The target is inositol-phosphate phosphatase from Bacillaceae.

Target sequence: MTLETNWNQIYEDAKGWIREAGEEIIASFTTSFAIDTKSNPNDLVTDIDKETEKFFIERIKKIYPSHRIMGEEGFGDQVEDLSGVIWFLDPIDGTMNFVHQQTNFAISIGIYEDGVGKAAFIYDVTKDELYHCSKGTGLYLNNEKLKPLEPVKLSESLLAINATWVTENHRIDPRTFSPLLKKIRGTRSYGSAAIEMAYVAAGRLDGYVSLRLAPWDFAAGKLLIEEAGGVCTTVDNKPINLLDKNTIFVGNETFHSQVQKDYIQPALDQNYYLKTPSTK

Starting minibinder sequence: LDLTGLSKANREELHRIVGARVEETVAFLRRLFKENKGNERAQRAVIRALLAVQQGVQEFQRAERRAEQ

Computed backbone of the complex, before any changes:
């Protein structure tokens, strides 16, 4: 095979690599816990995060030396613009779940060309659930092609939202979302942005809100949700910036539109505070 | 799983024996994973087997913590 810009090859390489990384994580986790009951889970997750990021960097740079990598652990490139091919990598999204529960964490890979999403992967490792797409080919869970999202009634909707955002906090007036919670079927909070966004893409949730996410947290989920027919914006309904932290509101199109119209926009019109995150 | 009927010494010995078998099993499964590169169905079967081992280890460790009280 040639090393030209072949998105099918990039997609197949990333798909294989994410399963290899998942196998390594499970094997390391299993033997460390079985052999050493006094192992410090914080030290284990730190080692796994770094080794998993290095694993991807080594393989990407060997085959795709011109591609740039924006990773949580900082072993990648300084990415200051969206030109060319960029890999957004979160080796373990949901590290607190890894530490405390040893489940509900994921590997997240979003691959973009000139700011346009081309391939995305979220691997829920302990469930062996790989959510993936190549742009325009549909959304898959493992080998099953998932149906596009269908309209949903607000009263039957599930929203992923951390309780922080409906209690006293410094980022959003809790009155923005608190009235919505009385109108929907329920809320969830899984502690992993990647998993929550994958569930939105799969129709297992209808929306997800976070008031601060970095590009490696949301880049894969954004493409998966868009491929499923969903909508991805900031909370104040602006385009997401792939080069900085954002507020994030993503979901089923009918849910997203109704919540924006009936809850978020009225809150903003009444000057309820909404803090825009920034690393700069 | 209930280990409270075992002495502390016997629980510690059981831990070492279980750990050795887990390590051997994981090593075998990792070899199978690598041998099946390019065979997604086989590699997923190995991953699911690894997950089954990991789940058993977690239950064993929870039972050990309960017995330590």
């Amino acid at each position: 095979m040639t090393l030209e810009t072949n998105w099918n090859q990039i997609y197949e390489d990333a798909k294989g690599w994410i399963r290899e990384a998942g196998e390594e994580i499970i094997a390391s986790f299993t033997t460390s816990f079985a052999i050493d009951t006094k192992s410090n889970p914080n030290d284990l997750v730190t080692d796994i995060d770094k080794e998993t990021e290095k694993f991807f960097i080594e393989r990407i740079k060997k085959i795709y030396p011109s591609h740039r990598i924006m990773g949580e652990e900082g072993f990648g490139d300084q990415v200051e613009d969206l030109s060319g091919v960029i890999w957004f990598l979160d080796p373990i999204d949901g590290t607190m779940n890894f530490v405390h529960q040893q489940t509900n964490f994921a590997i997240s890979i979003g691959i973009y060309e000139d700011g346009v999403g081309k391939a995305a992967f979220i691997y829920d490792v302990t469930k062996d659930e790989l959510y993936h797409c190549s742009k325009g080919t549909g959304l898959y869970l493992n080998n099953e092609k998932l149906k596009p999202l269908e309209p949903v009634k607000l009263s039957e909707s599930l929203l992923a939202i951390n309780a922080t955002w409906v209690t006293e906090n410094h980022r959003i007036d809790p009155r923005t979302f608190s009235p919505l919670l009385k109108k929907i079927r329920g809320t969830r909070s899984y502690g992993s942005a990647a998993i929550e966004m994958a569930y939105v893409a799969a129709g297992r949730l209808d929306g997800y809100v976070s008031l601060r996410l970095a590009p490696w947290d949301f880049a894969a989920g954004k493409l998966l949700i868009e491929e499923a027919g969903g909508v991805c914006t900031t909370v104040d309904n602006k385009p997401i910036n792939l080069l900085d932290k954002n507020t994030i509101f993503v979901g089923n199109e009918t849910f997203h539109s109704q919540v924006q119209k009936d809850y978020i926009q009225p809150a903003l019109d009444q000057n309820y505070y909404l803090k825009t995150p920034s690393t700069k | 799983l209930d280990l409270t009927g075992l002495s502390k010494a016997n629980r510690e010995e059981l831990h070492r024996i279980v750990g050795a078998r887990v390590e051997e099993t994981v090593a075998f499964l990792r070899r199978l994973f690598k041998e099946n590169k390019g065979n997604e169905r086989a590699q997923r079967a190995v991953i699911r087997a690894l997950l089954a081992v990991q789940q058993g280890v977690q239950e064993f460790q929870r039972a050990e913590r309960r017995a330590e009280q």

All structures and binding changes described here are computed predictions, not measurements.

## Trial 1: I47->F

In short, the binder swap I47->F gives much better predicted binding. On binder helix 2, I47 rests against target D128 alone, whereas F47 also reaches target G22, E23 and I26. Binder L50 gains contact with target I26 and A27, and binder Q54 with target I26. Glycine has no side chain, so the ring probably fills a hollow over target G22 and helps seat the helix. This variant becomes the working design.

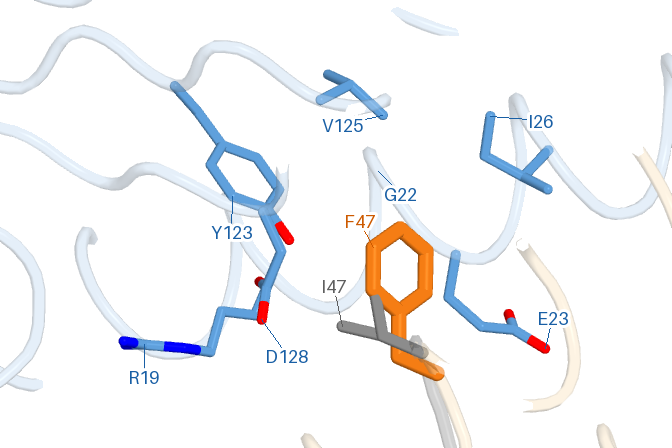
Binder swap I47->F near target G22, E23, I26 and D128, with the old side chain in gray, the new one in orange and target residues in blue. Here and below, any dashes link polar atoms that lie close in one sampled model; a bond that most other predictions lack is treated as absent in the text.

## Trial 2: N10->D

Under N10->D, the interface is expected to become neither stronger nor weaker. Neither side chain at this helix 1 position makes lasting contact with the target, which may be why the added charge is tolerated. The swap is not kept.

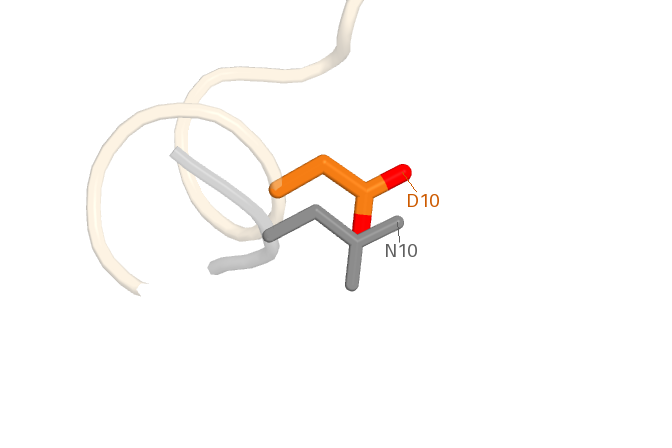
Binder swap N10->D, with no target residue near enough to be drawn.

## Trial 3: V22->I + Q58->L

With V22->I + Q58->L in place, predicted binding is about the same as for the working design. On helix 1, binder I22 keeps valine's contact with target T30 and adds target F33. On helix 2, binder L58 lies against target Q102, where glutamine forms a hydrogen bond. Binder Q54 also loses contact with target T30. These changes may cancel, or each may matter little. Neither swap is retained.

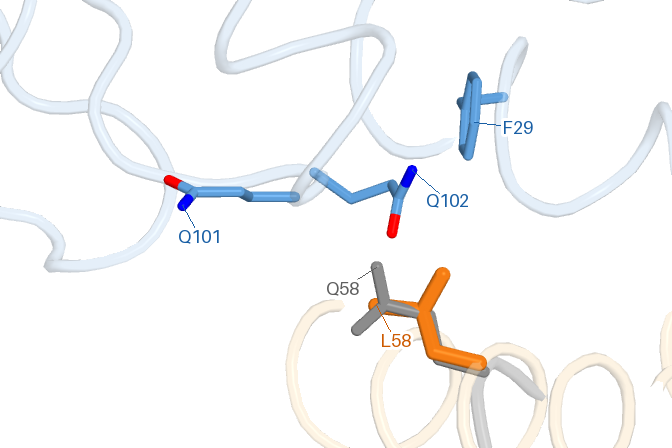
Binder swap Q58->L beside target F29, Q101 and Q102.

## Trial 4: K37->R + L50->D

The K37->R + L50->D variant's predicted engagement with the target fades sharply. No reliable bound arrangement emerges, so only the old contacts offer clues. Binder K37, in the loop, just grazes target E20, and arginine preserves its charge. Binder L50, on helix 2, sits against target I26 and A27. Burying a carboxylate on that nonpolar patch is the likelier cause, although the swaps are not tested separately. Both are discarded.

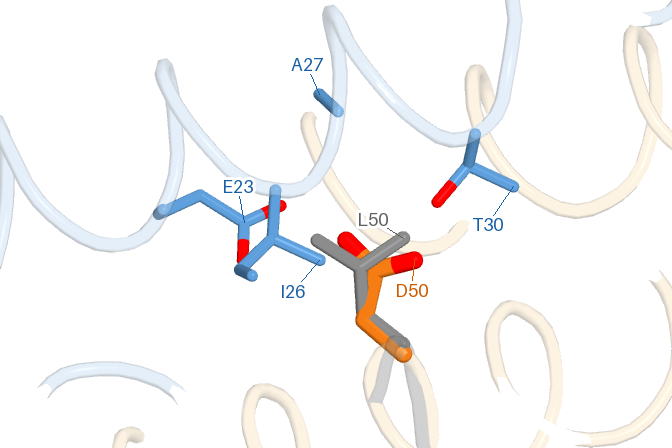
Binder swap L50->D with target E23, I26, A27 and T30.

## Trial 5: K8->R + A9->E + F33->L + Q61->K

The K8->R + A9->E + F33->L + Q61->K variant is one to keep, as it is predicted to bind better. On helix 1, binder positions 8 and 9 have no persistent target contact before or after. Binder L33 still touches target E23 but gives up phenylalanine's contact with target E20. On helix 2, binder K61 retains glutamine's packing against target F33 and adds hydrogen bonds to the backbone of target F33 and D36.

Binder H15 also gains a hydrogen bond to the backbone of target I35. Binder V22 and E23 pick up target A34 and T31, respectively, while binder H15 and V18 leave target F33 and binder V26 leaves target T31. Lysine's amino group suits exposed carbonyls, so backbone bonding plausibly helps, but no single swap can be credited. All four enter the working design.

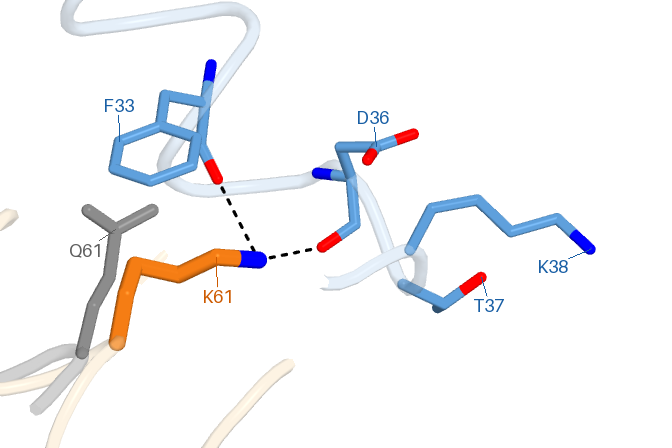
Binder swap Q61->K alongside target F33, D36, T37 and K38.

## Trial 6: Q43->R + Q58->L

The takeaway for Q43->R + Q58->L is that predicted binding improves. On helix 2, binder Q43 has no stable partner, whereas R43 forms a salt bridge with target E23. Binder L58 keeps contact with target Q102 and adds the ring of target F33. Salt bridges also appear between binder K37 and target E20, and between binder E40 and target R19. Because Q58->L is part of a neutral pair in trial 3, charge pairing is an attractive explanation, though the backgrounds differ. Both swaps are carried forward.

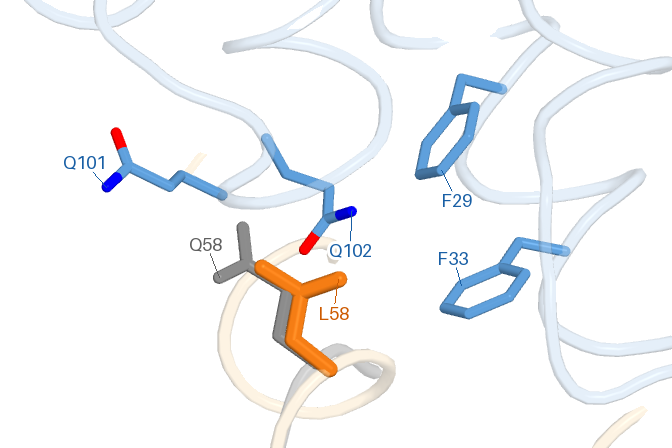
Binder swap Q58->L among target F29, F33, Q101 and Q102.

## Trial 7: R30->K + R43->A + R48->Y + V57->T

In brief, R30->K + R43->A + R48->Y + V57->T gives much worse predicted binding. On helix 1, binder K30 preserves the salt bridge to target E24 and the contact with target A27, but lacks arginine's hydrogen bond to target S28. On helix 2, binder A43 loses the bridge to target E23, and binder Y48 replaces a bridge to target D128 with simple packing. Binder T57 keeps target T30 and A34 but loses target F33.

New hydrogen bonds from binder E40 to target N143 and binder R62 to target Q102 apparently cannot offset the combined loss of charge pairing and nonpolar contact. The working design stands.

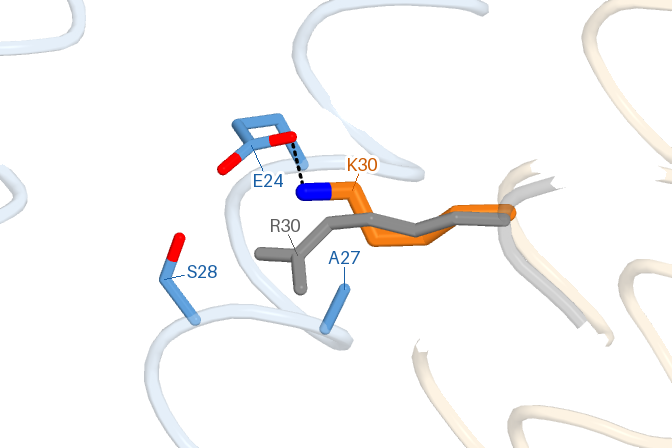
Binder swap R30->K near target E24, A27 and S28.

## Trial 8: V22->L + R30->K + L33->F + L51->Y

Under V22->L + R30->K + L33->F + L51->Y, the modelled interface becomes far weaker. The binder cannot be placed with confidence, so its new contacts are unknown. In the working design, binder V22 meets target T30 and A34, binder R30 meets target E24, A27 and S28, and binder L33 meets target E23. Binder L51, on helix 2, fits against target I26 and T126. Three swaps add bulk, so crowding is possible, although phenylalanine at binder position 33 is accommodated in earlier designs. None is adopted.

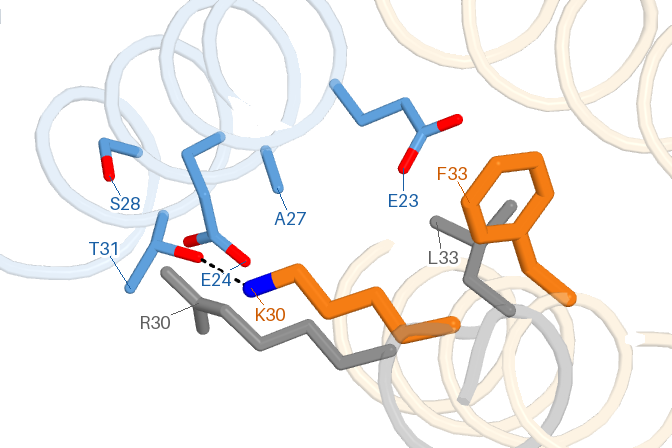
Binder swaps R30->K + L33->F with target E23, E24, A27, S28 and T31.

## Trial 9: R48->E

With R48->E in place, computed binding roughly matches that of the working design. Binder position 48 loses its salt bridge to target D128, and binder F47 loses contact with target G22. Binder R43, however, gains a bridge to target D128 while approaching the like-charged target R19. This replacement may explain why the charge reversal is tolerated. The working design keeps R48.

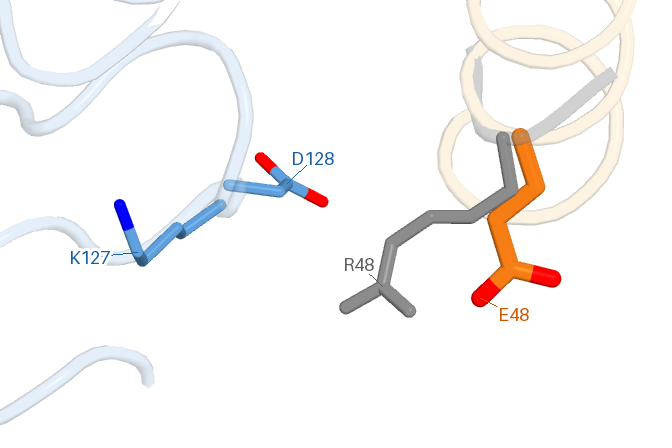
Binder swap R48->E beside target K127 and D128.

## Trial 10: H15->D + R48->M + V57->I + K61->H

The H15->D + R48->M + V57->I + K61->H variant's engagement with the target is predicted to fall steeply. Binder D15 only brushes target T37, losing histidine's bond to the backbone of target I35. Binder H61 still touches target F33 but lacks lysine's backbone bonds. Binder I57 keeps target A34 while losing T30 and F33, and binder V22 also leaves target T30. Binder M48 contacts target D128 without a salt bridge. Since trial 9 suggests that bridge is dispensable, the other losses are likelier causes. All four swaps are dropped.

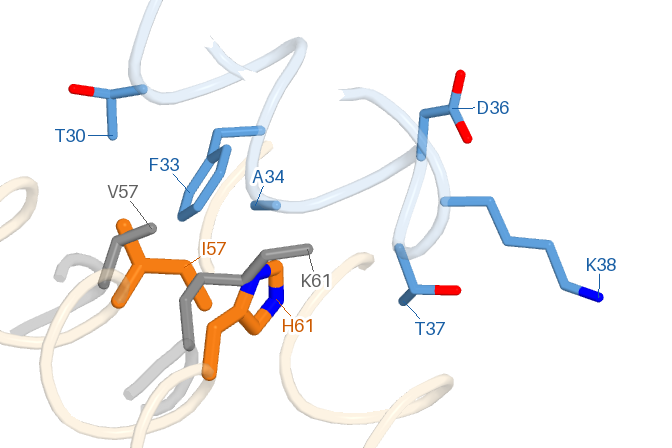
Binder swaps K61->H + V57->I near target T30, F33, A34 and D36.

## Trial 11: L50->Y

The L50->Y variant is one to drop, with far worse predicted binding. Binder Y50 keeps target A27 but exchanges target I26 for E23. Binder V26 loses target T30, binder R30 loses target A27, and the bridge from binder K37 to target E20 breaks. The tyrosine is probably too large for this site and displaces its neighbours.

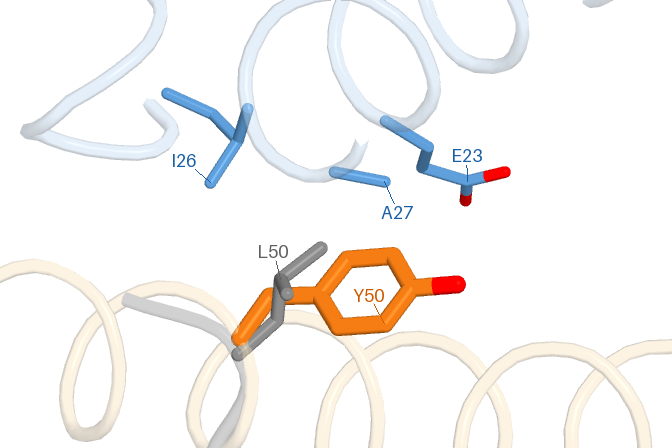
Binder swap L50->Y with target E23, I26 and A27.

## Trial 12: E23->P + R43->K

For E23->P + R43->K, the upshot is that predicted binding deteriorates. Both positions keep their partners: binder P23 lies against target T31 and I35, and binder K43 pairs with target E23. However, binder H15 loses its bond to the backbone of target I35. Proline may distort helix 1, though an effect of the lysine cannot be excluded. Neither swap is kept.

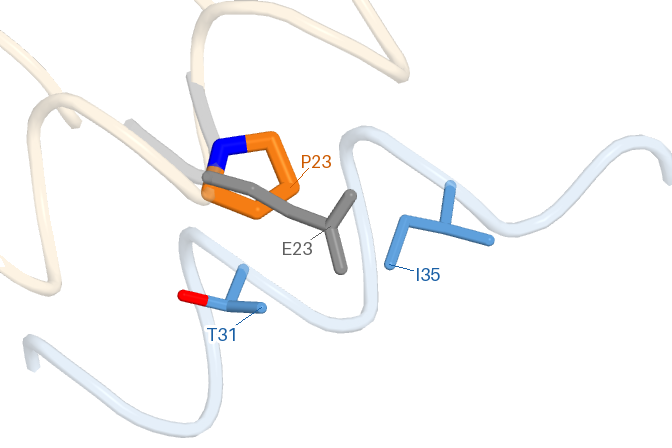
Binder swap E23->P beside target T31 and I35.

## Trial 13: E40->D

Put briefly, E40->D is expected to leave binding about the same. The shorter acid on helix 2 preserves the salt bridge to target R19, suggesting that either length serves. Binder R43 comes to rest against target R19, despite their like charges, with no evident net cost. The working design retains E40.

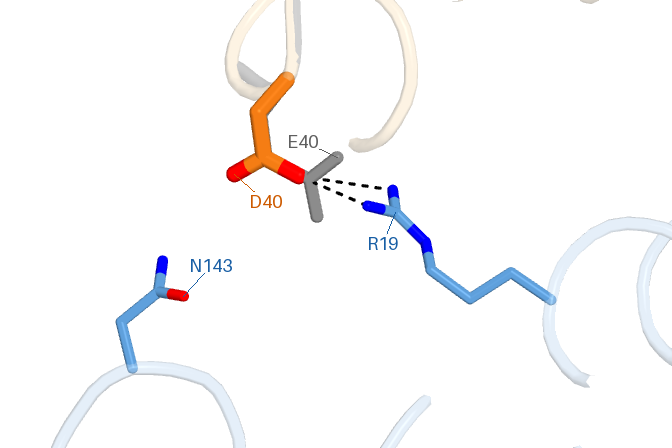
Binder swap E40->D near target R19 and N143.

## Trial 14: V53->T + V57->Y

Under V53->T + V57->Y, the interface is predicted to become much weaker. On helix 2, binder V53 only skims target T30, and T53 makes no lasting contact. Binder Y57 keeps target F33 and A34 but loses target T30, as does binder V22. Binder H15 and K61 lose their bonds to the backbone of target I35 and F33, respectively, while binder Q54 gains a hydrogen bond to target T30. The large ring may pry this end of the interface apart, although its effect is not isolated. Both swaps are set aside.

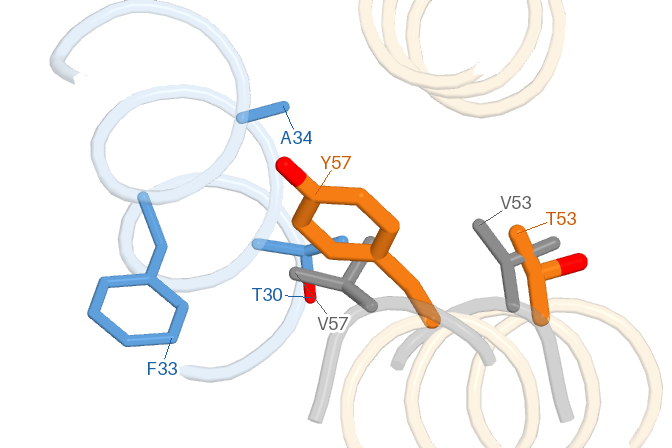
Binder swaps V57->Y + V53->T with target T30, F33 and A34.

## Trial 15: H15->S + V22->T

With H15->S + V22->T in place, modelled binding is weaker than for the working design. Binder S15 makes only glancing contact with target A34 and lacks the backbone bond to target I35. Binder T22 still meets target T30 and A34, but with a more polar side chain. Binder E23 leaves target I35, while target F33 loses its contact with binder V57 and its backbone bond to binder K61. Binder R62 gains a hydrogen bond to target Q102. Shorter reach, added polarity or both may loosen this region. The working design is unchanged.

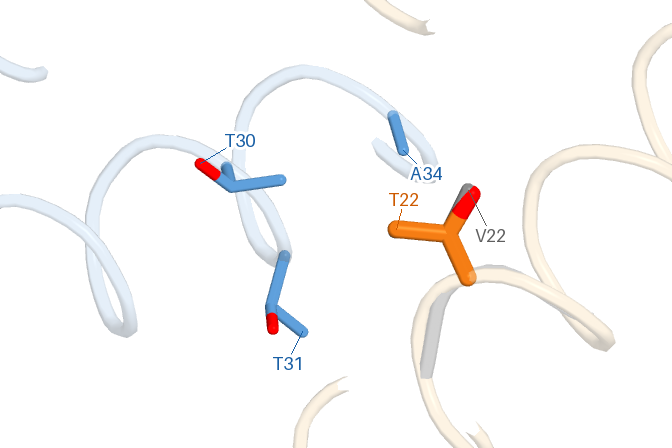
Binder swap V22->T near target T30, T31 and A34.

## The final design and what the target favors

The best design overall comes from trial 6 and carries K8->R + A9->E + F33->L + Q43->R + I47->F + Q58->L + Q61->K. Its interface is confidently modelled, and it is predicted to bind far better than the start.

Final sequence: LDLTGLSRENREELHRIVGARVEETVAFLRRLLKENKGNERARRAVFRALLAVQQGVLEFKRAERRAEQ

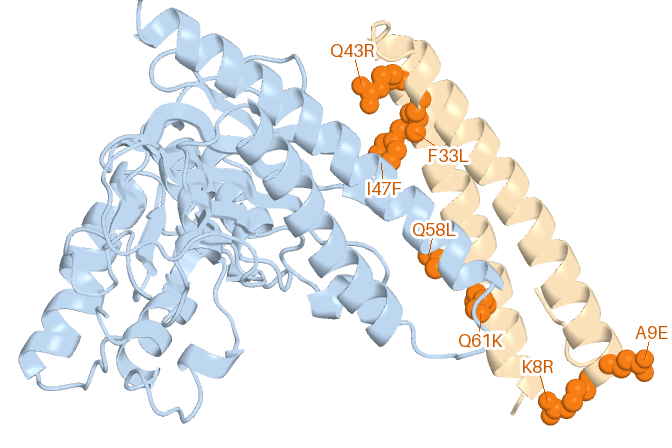
The final complex, with the target in pale blue, the binder in pale orange and side chains that differ from the start as orange spheres.

The predictions favor a closely fitted nonpolar core along the target's helical surface from G22 to A34. Phenylalanine at binder position 47 is the only improvement traced to a single swap. Binder L50 and L51 cover target I26, and compact valines at binder positions 22 and 57 suit target T30 and A34.

Around that core, on evidence mostly from combined swaps, they favor basic residues at binder positions 30, 37 and 43, facing target E24, E20 and E23, and an acid at binder position 40, facing target R19. They also favor donors that reach the target backbone from F33 to D36, as binder H15 and K61 do. Binder positions 10 and 48 each tolerate an acid.

The clearest thing to avoid is tyrosine at binder position 50. With less certainty, the predictions also disfavor aspartate there, larger or polar residues at binder position 57, proline within helix 1, and swaps that give up the hydrogen bonds to the target backbone.